Interviewer: The target is the Water stress and hypersensitive response domain-containing protein from Archaeoglobus fulgidus.

Target sequence: MESVKAMWGVVTDSQTEIVALAKVRNEDVVPIVVSGYHYTIEMNGVKVADGYENSPVTVKPKSKTTLKFSLRLNNSFIREWWVTHIANGEKTKIRVAIKPTIEVGGRDVEVPVFLRESEFTTKLLS

Starting binder: NKVSEKSYNKIKKAAKKVVKIFLKAMKESSKKTEDELYELLEEFIELLLEEFKDDKEIQKDLKEFKKSVKNRESILLLFAQFVKFVIFFFVLYN

Structure prediction before any mutation:
């Protein structure tokens, strides 16, 4: 995965969408098929997102492609997380895990979960 | 970095008021609390609209948020939008 860019998507009464665009390179001589992905997002231990998307994409041999990940956060859990953020001195530890479903050369391949951890703070009440 | 100290402090003060009213609303929800929330959100949004007046993408997003406030959309939707712009402005932009 060569780069990741995130942007906001649609906000509804119950959900907030984050769209992650990831550039990936297939260095193999056979096609890689990404048929879908499971994802979770945790913020201060609150699971704000847990979902699955069936979004097939083929990455041709020796080529690169932009994968689109639509991550849907539950607005009620975003509110629950915000309470923890305020209570924790306005600090949040965020953990993103994405597990794609992948076929290489027509065979299912077990791949590690893509995991990213980060921290951020705000100073709104001080 | 592009935001003046004066403008940053105005936006922070407006955001602080919105955070406090949301915390109050979680304890008790009333028409008075909701009306105050709408007023404070509009104030926050207007300050961001002025600061980002030259950014077409951000203007579009802020105008949608403003429309949601005017339409009195659900408190949960308004909270998600508010948090979105708090993260944008205070965490990512500055």
């Amino acid at each position: 995965m060569e780069s990741v860019k995130a942007m906001w998507g649609v906000v509804t009464d119950s959900q907030t969408e984050i769209v992650a665009l990831a550039k990936v390179r297939n260095e193999d001589v056979v096609p890689i098929v990404v048929s879908g992905y499971h994802y979770t997002i945790e913020m201060n231990g609150v699971k704000v997102a847990d979902g699955y998307e069936n979004s097939p994409v083929t990455v041709k041999p020796k080529s690169k492609t932009t994968l689109k990940f639509s991550l849907r956060l539950n607005n009620s859990f975003i509110r629950e997380w915000w309470v923890t953020h305020i209570a924790n001195g306005e600090k949040t530890k965020i953990r993103v895990a994405i597990k794609p479903t992948i076929e290489v050369g027509g065979r299912d391949v077990e791949v590690p979960v893509f995991l990213r951890e980060s921290e951020f703070t705000t100073k709104l009440l001080s | 970095n592009k935001v003046s100290e004066k403008s940053y402090n105005k936006i922070k003060k407006a955001a602080k008021k919105v955070v406090k009213i949301f915390l109050k609303a979680m304890k008790e929800s009333s028409k008075k609390t909701e009306d105050e929330l709408y007023e404070l959100l509009e104030e926050f949004i207007e300050l961001l609209l002025e600061e980002f007046k030259d950014d077409k993408e951000i203007q579009k997003d802020l105008k949608e948020f403003k429309k949601s406030v005017k339409n009195r959309e659900s408190i949960l939707l308004l909270f998600a939008q508010f948090v979105k712009f708090v993260i944008f402005f205070f965490v990512l932009y500055n």

Designer: Every structure and outcome here is computed, and none reflects a measured affinity.

Interviewer: What happens with Q59M in the binder's third helix and K84M in its fourth?

Designer: The pair is predicted to boost binding, and this variant becomes the best design so far. Position 59 has no lasting target contact either way. M84 keeps lysine's contact with the target's W8 and adds T16, while binder F88 also reaches W8. An uncharged chain plausibly suits this patch, though the replacements aren't tested separately.

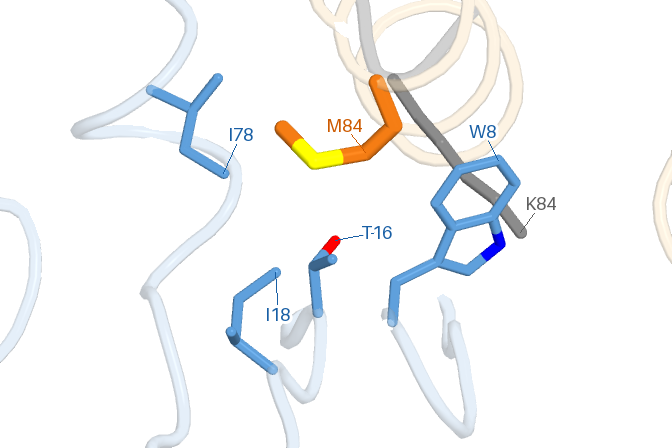
K84M beside target W8, T16, I18 and I78, with the old side chain gray, the new one orange and target residues blue. Only one of the repeated predictions is pictured each time, with dashes for its possible hydrogen bonds; the text goes by what most predictions agree on, which may be fewer bonds.

Interviewer: Building on that, what about S74N, in the loop before helix 4, with L77F in that helix?

Designer: That ranks far lower and is dropped. S74 hydrogen-bonds to target D13, and L77 lies against target V11, T12 and D13. Bulkier residues may crowd that loop, but the variant can't be placed reliably, so its contacts are unknown.

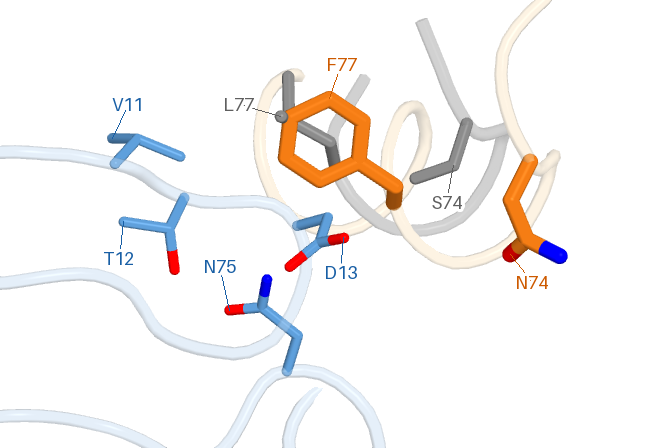
L77F and S74N near target V11, T12, D13 and N75.

Interviewer: And A80L with F85Y, both in helix 4?

Designer: Predicted binding is much worse, again without a trustworthy pose, so neither stays. Before the change, A80 sits against target N75 and F85 against target W8. Leucine may not fit alanine's space, or tyrosine's hydroxyl may be unwelcome.

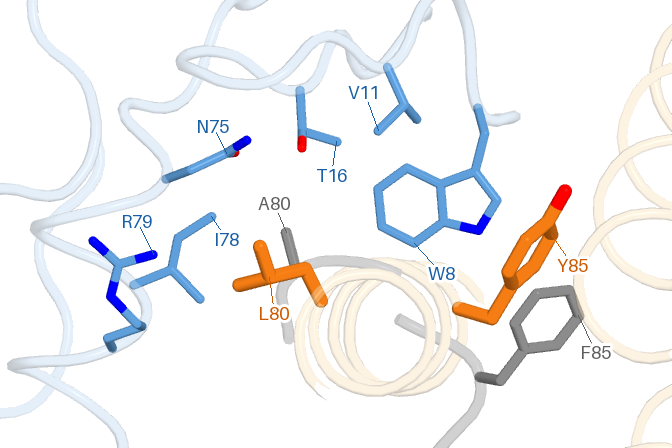
A80L and F85Y with target W8, V11, T16, N75, I78 and R79.

Interviewer: How does L77K fare alone?

Designer: It is predicted to be advantageous and is carried forward. Lysine keeps leucine's contacts with target V11 and T12, though not D13 in this model, and binder I87 gains target F120. A positive charge may suit the neighborhood of acidic D13, but no salt bridge appears.

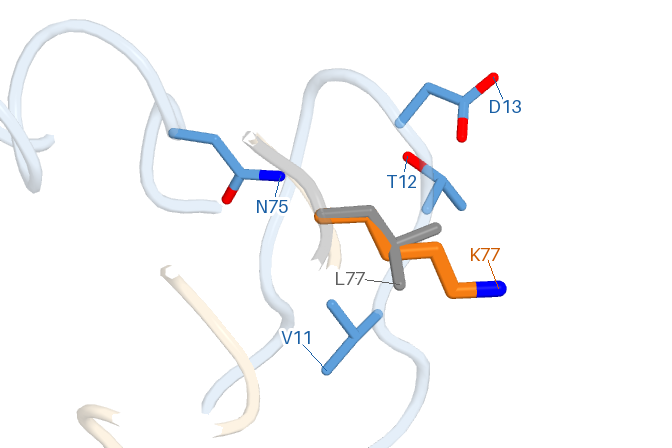
L77K beside target V11, T12, D13 and N75.

Interviewer: What about V19Q in helix 1, together with M84K?

Designer: The variant ranks lower and is set aside. V19 touches target W82 and L125; glutamine hydrogen-bonds to W82 and meets I86 and L124 instead of L125. K84 trades target T16 for a hydrogen bond to G9's backbone, and binder S74 loses its bond to D13. The new bonds may not repay placing polar groups on greasy surfaces.

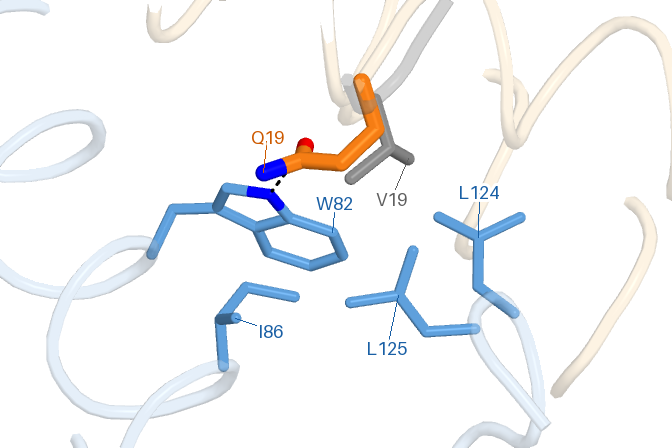
V19Q among target W82, I86, L124 and L125.

Interviewer: Suppose we take M26D in helix 1 with F85A.

Designer: This is predicted to bind better, and both replacements join the best design so far. M26 simply rests against target R79, whereas aspartate forms a salt bridge with it. A85 still touches target W8, and binder V83 and I87 gain I78 and W81, though V19 loses W82. Charge pairing and reduced bulk could each contribute.

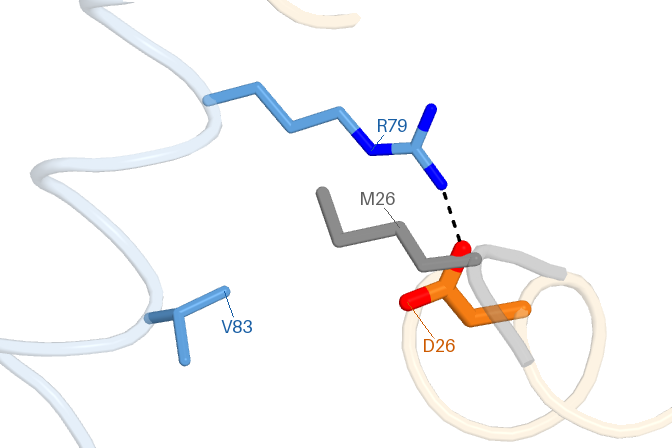
M26D near target R79 and V83.

Interviewer: What do S7L and A15G do in helix 1?

Designer: They are predicted to diminish binding and aren't kept. Position 7 stays clear of the target, and position 15 only grazes target L124 either way. Binder E57 gains a salt bridge to target K5, but binder K20 and F79 lose L125 and I78. Glycine may loosen the helix.

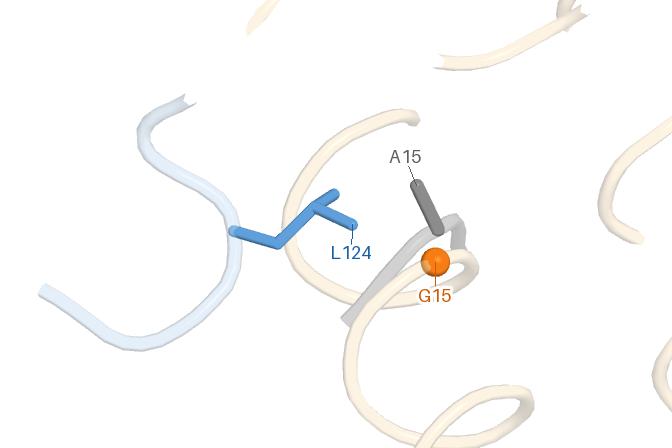
A15G beside target L124.

Interviewer: And D61W in helix 3 with K77Y?

Designer: That variant falls far below the best design so far. Position 61 touches target W8 with either side chain. K77, which now also reaches target D13, gives way to a tyrosine touching only V11 and T12. Losing the positive charge may matter, as may the added bulk at either site.

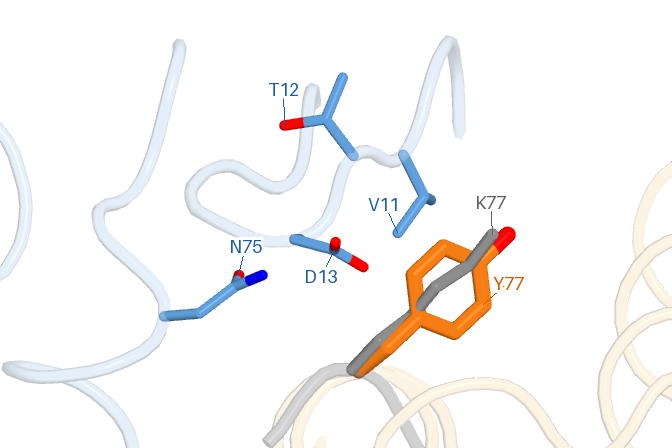
K77Y near target V11, T12, D13 and N75.

Interviewer: How about K66Y in helix 3 with F88Y in helix 4?

Designer: They are predicted to be tolerated, with no clear gain, so neither is adopted. Position 66 stays off the interface. Y88 loses target M7 but keeps W8, perhaps because it retains an aromatic ring.

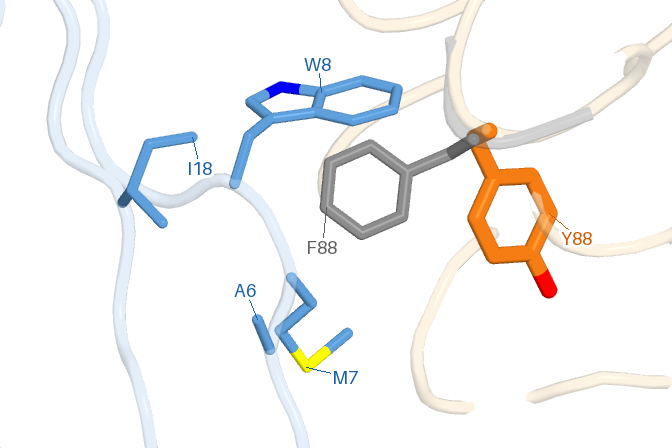
F88Y with target A6, M7, W8 and I18.

Interviewer: What does E39K do in helix 2?

Designer: The ranking is essentially unchanged, and E39 stays. Neither side chain engages the target, which probably explains why reversing the charge matters so little.

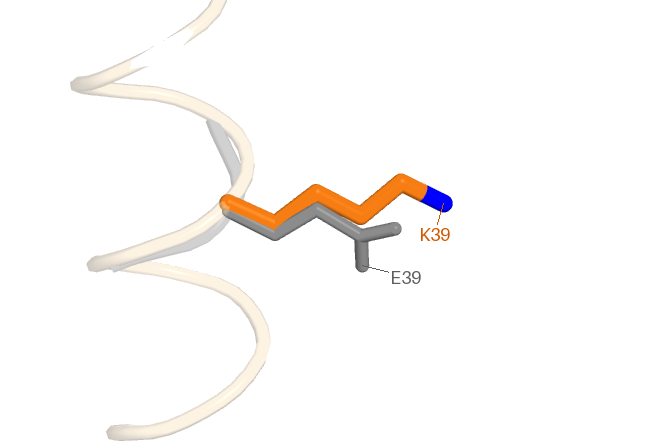
E39K, with no target residue close enough to be drawn.

Interviewer: What about K16P in helix 1 with A85G?

Designer: The pair is predicted to be very damaging and is discarded. K16 lies along target L124 and L125, but proline keeps only L124, and binder K12 loses its hydrogen bond to target K123's backbone. G85 hardly reaches target W8. Both proline and glycine tend to destabilize helices, which may be the cause.

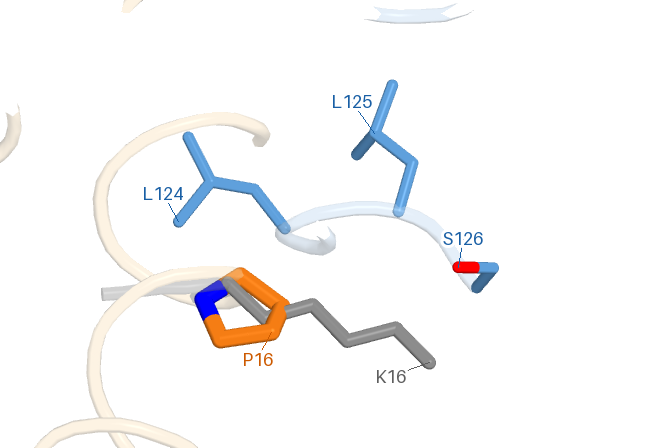
K16P near target L124, L125 and S126.

Interviewer: And if M84K is combined with F88Y?

Designer: It ranks far lower, so M84 and F88 remain. K84 again exchanges target T16 for a bond to G9's backbone, while Y88 lets go of both M7 and W8. Since F88Y is tolerated alongside K66Y, suspicion falls on the lysine or the combination.

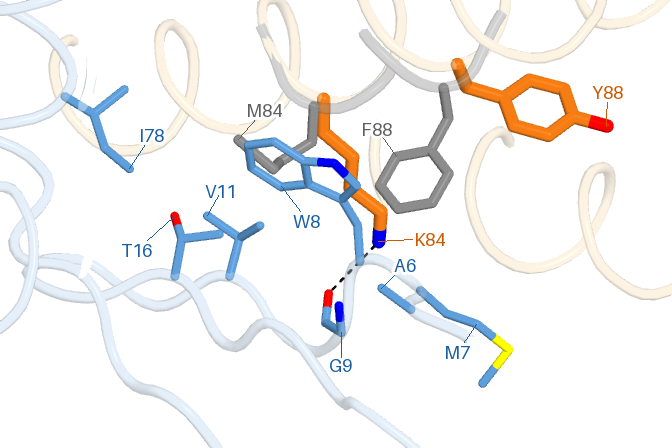
M84K and F88Y with target A6, M7, W8, G9, V11, T16 and I78.

Interviewer: What if K77L and A85F restore those starting residues?

Designer: Predicted binding worsens, so both are rejected. Each touches the same target residues as before, V11 to D13 for position 77 and W8 for 85, but binder V83 and I87 lose I78 and F120. That fits the earlier preference for K77, without isolating position 85.

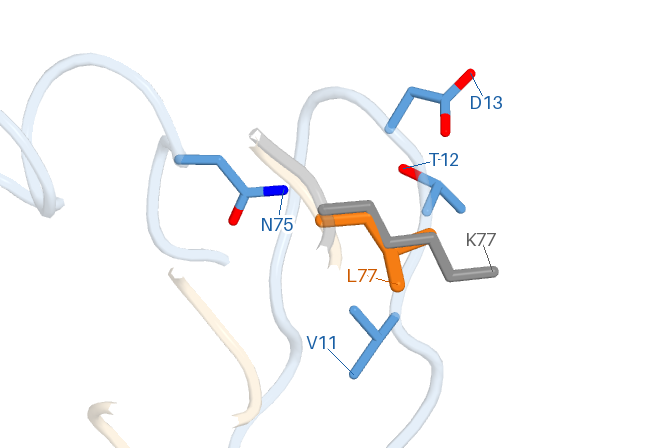
K77L beside target V11, T12, D13 and N75.

Interviewer: How does D61E fare with L76H in helix 4?

Designer: It ranks below the best design so far. E61 extends from target W8 to M7 and G9. H76 hydrogen-bonds to target R79 but gives up leucine's contacts with N75 and S76, and binder K12, K16 and K20 lose contacts with the target's tail. Leucine's broader fit may be worth more than that bond.

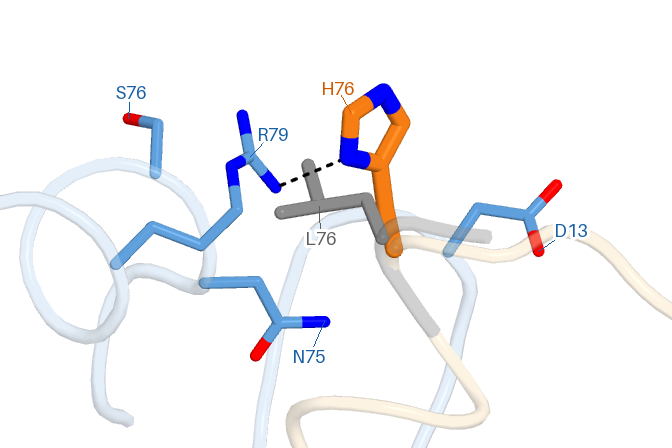
L76H near target D13, N75, S76 and R79.

Interviewer: And K12R with K16E in helix 1?

Designer: The prediction is about level, and the lysines stay. R12 hydrogen-bonds to the backbone of target L124 instead of K123. E16 touches L124 and L125 as lysine does, suggesting that the chain's carbon atoms matter more there than its charge.

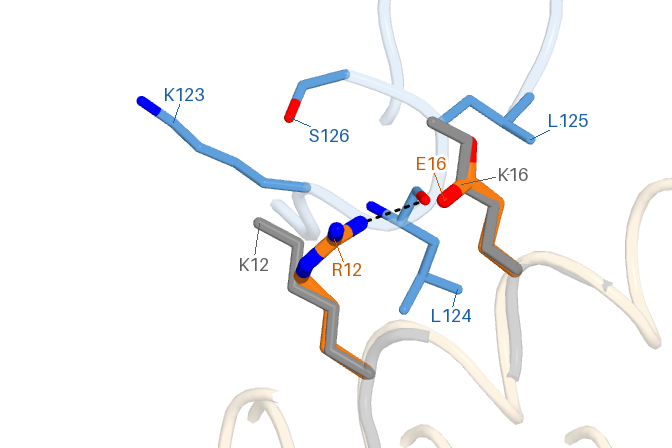
K16E and K12R along target K123, L124, L125 and S126.

Interviewer: What about M84I with F90T in helix 4?

Designer: This variant is predicted to bind far worse and is dropped. I84 keeps target W8 and T16 and adds I18. T90 meets target T122 instead of L124, and binder V91 loses F120. Losing phenylalanine's large nonpolar surface may hurt, and both new residues are beta-branched, which helices tend to disfavor.

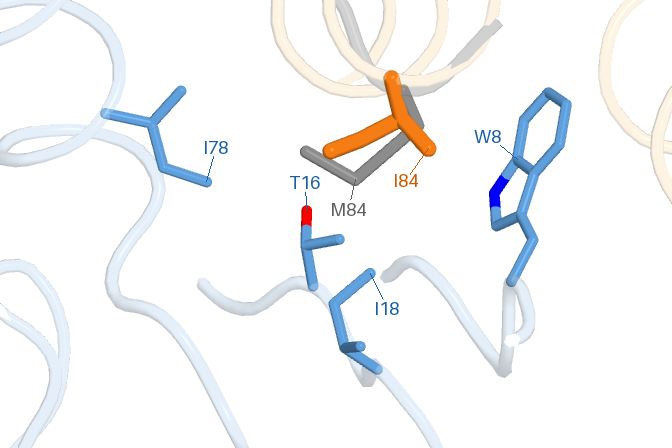
M84I among target W8, T16, I18 and I78.

Interviewer: And A85K by itself?

Designer: It is predicted to diminish binding, so alanine stays. Lysine still touches target W8, but binder F79 and V83 both lose target I78. A long, charged chain may shift how helix 4 sits.

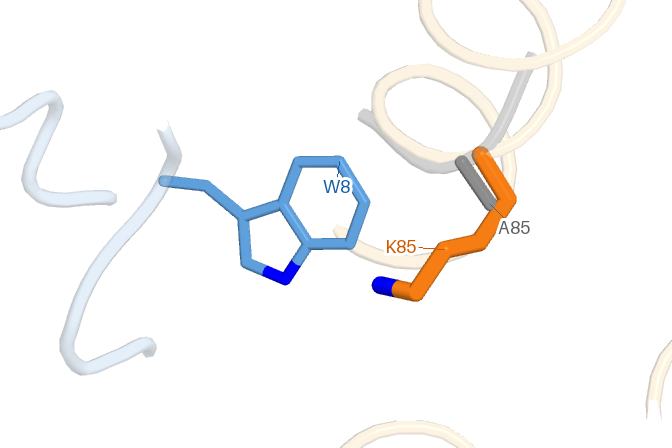
A85K beside target W8.

Interviewer: What comes of K16W with K77M?

Designer: They rank much lower and aren't retained. W16 keeps target L125 but loses L124, while binder V19 and K20 lose L125. M77 holds target V11 and T12 but not D13. The bulky ring may displace the target's tail, and methionine lacks lysine's charge.

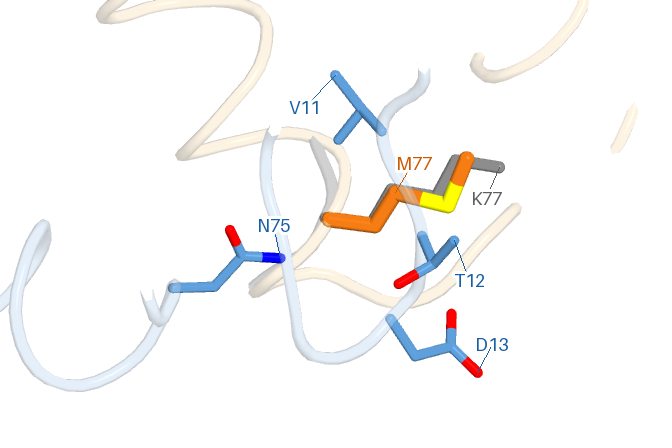
K77M near target V11, T12, D13 and N75.

Interviewer: And S74A with V86M in helix 4?

Designer: The pair is predicted to be damaging and is left out. Alanine cannot make serine's hydrogen bond to target D13. M86 presses on target W82 and L124, which valine only brushes, but binder V83 and I87 lose W82 and F120. The added contact apparently doesn't cover those losses.

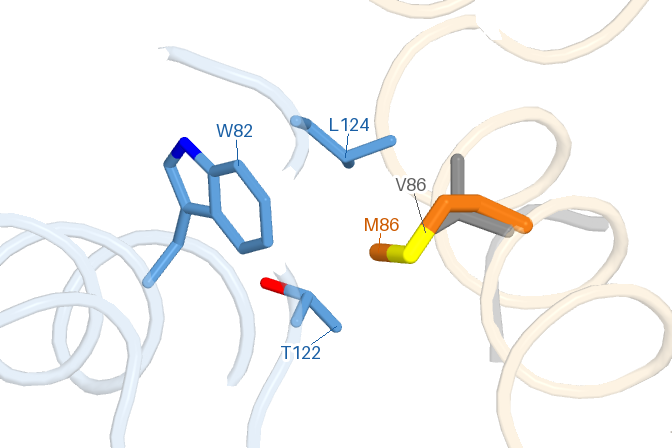
V86M with target W82, T122 and L124.

Interviewer: Which design is best overall, and what does this target want?

Designer: The best carries M26D, Q59M, L77K, K84M and F85A, and ranks far above the start, with a confidently predicted interface.

Final binder: NKVSEKSYNKIKKAAKKVVKIFLKADKESSKKTEDELYELLEEFIELLLEEFKDDKEIMKDLKEFKKSVKNRESILKLFAQFVMAVIFFFVLYN

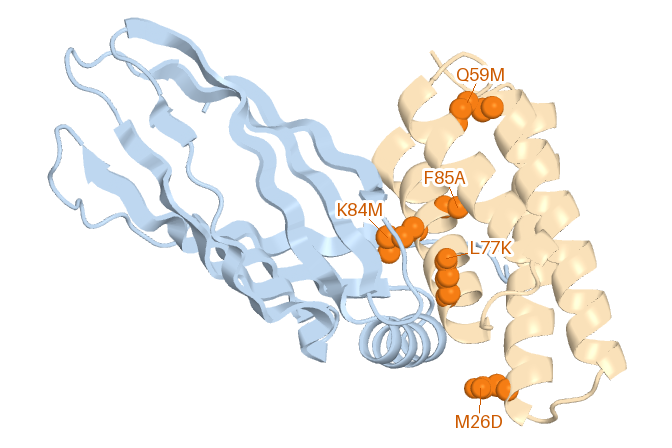
The whole final complex, target pale blue and binder pale orange, with side chains that differ from the start as orange spheres.

Designer: The predictions favor a largely nonpolar face on binder helix 4. L76, F79, A80, V83 and I87 cover the target's helical stretch from N75 to W82, while F90 and V91 meet its L124 and F120. Around target W8, they favor uncharged M84, small A85 and aromatic F88.

Polar groups complement that face: binder D26 pairs with target R79, S74 hydrogen-bonds to D13, and K77 lies close by. In helix 1, K12 bonds to the backbone of the target's tail, while K16, V19 and K20 rest against L125; arginine at 12 with glutamate at 16 serves about as well.

The predictions argue against proline or glycine in these helices, rings at 77, added bulk at 80, lysine at 84 or 85, and trading broad nonpolar contact for a hydrogen bond. Most of this rests on paired replacements, so the clearest individual lessons are lysine over leucine at 77 and alanine over lysine at 85.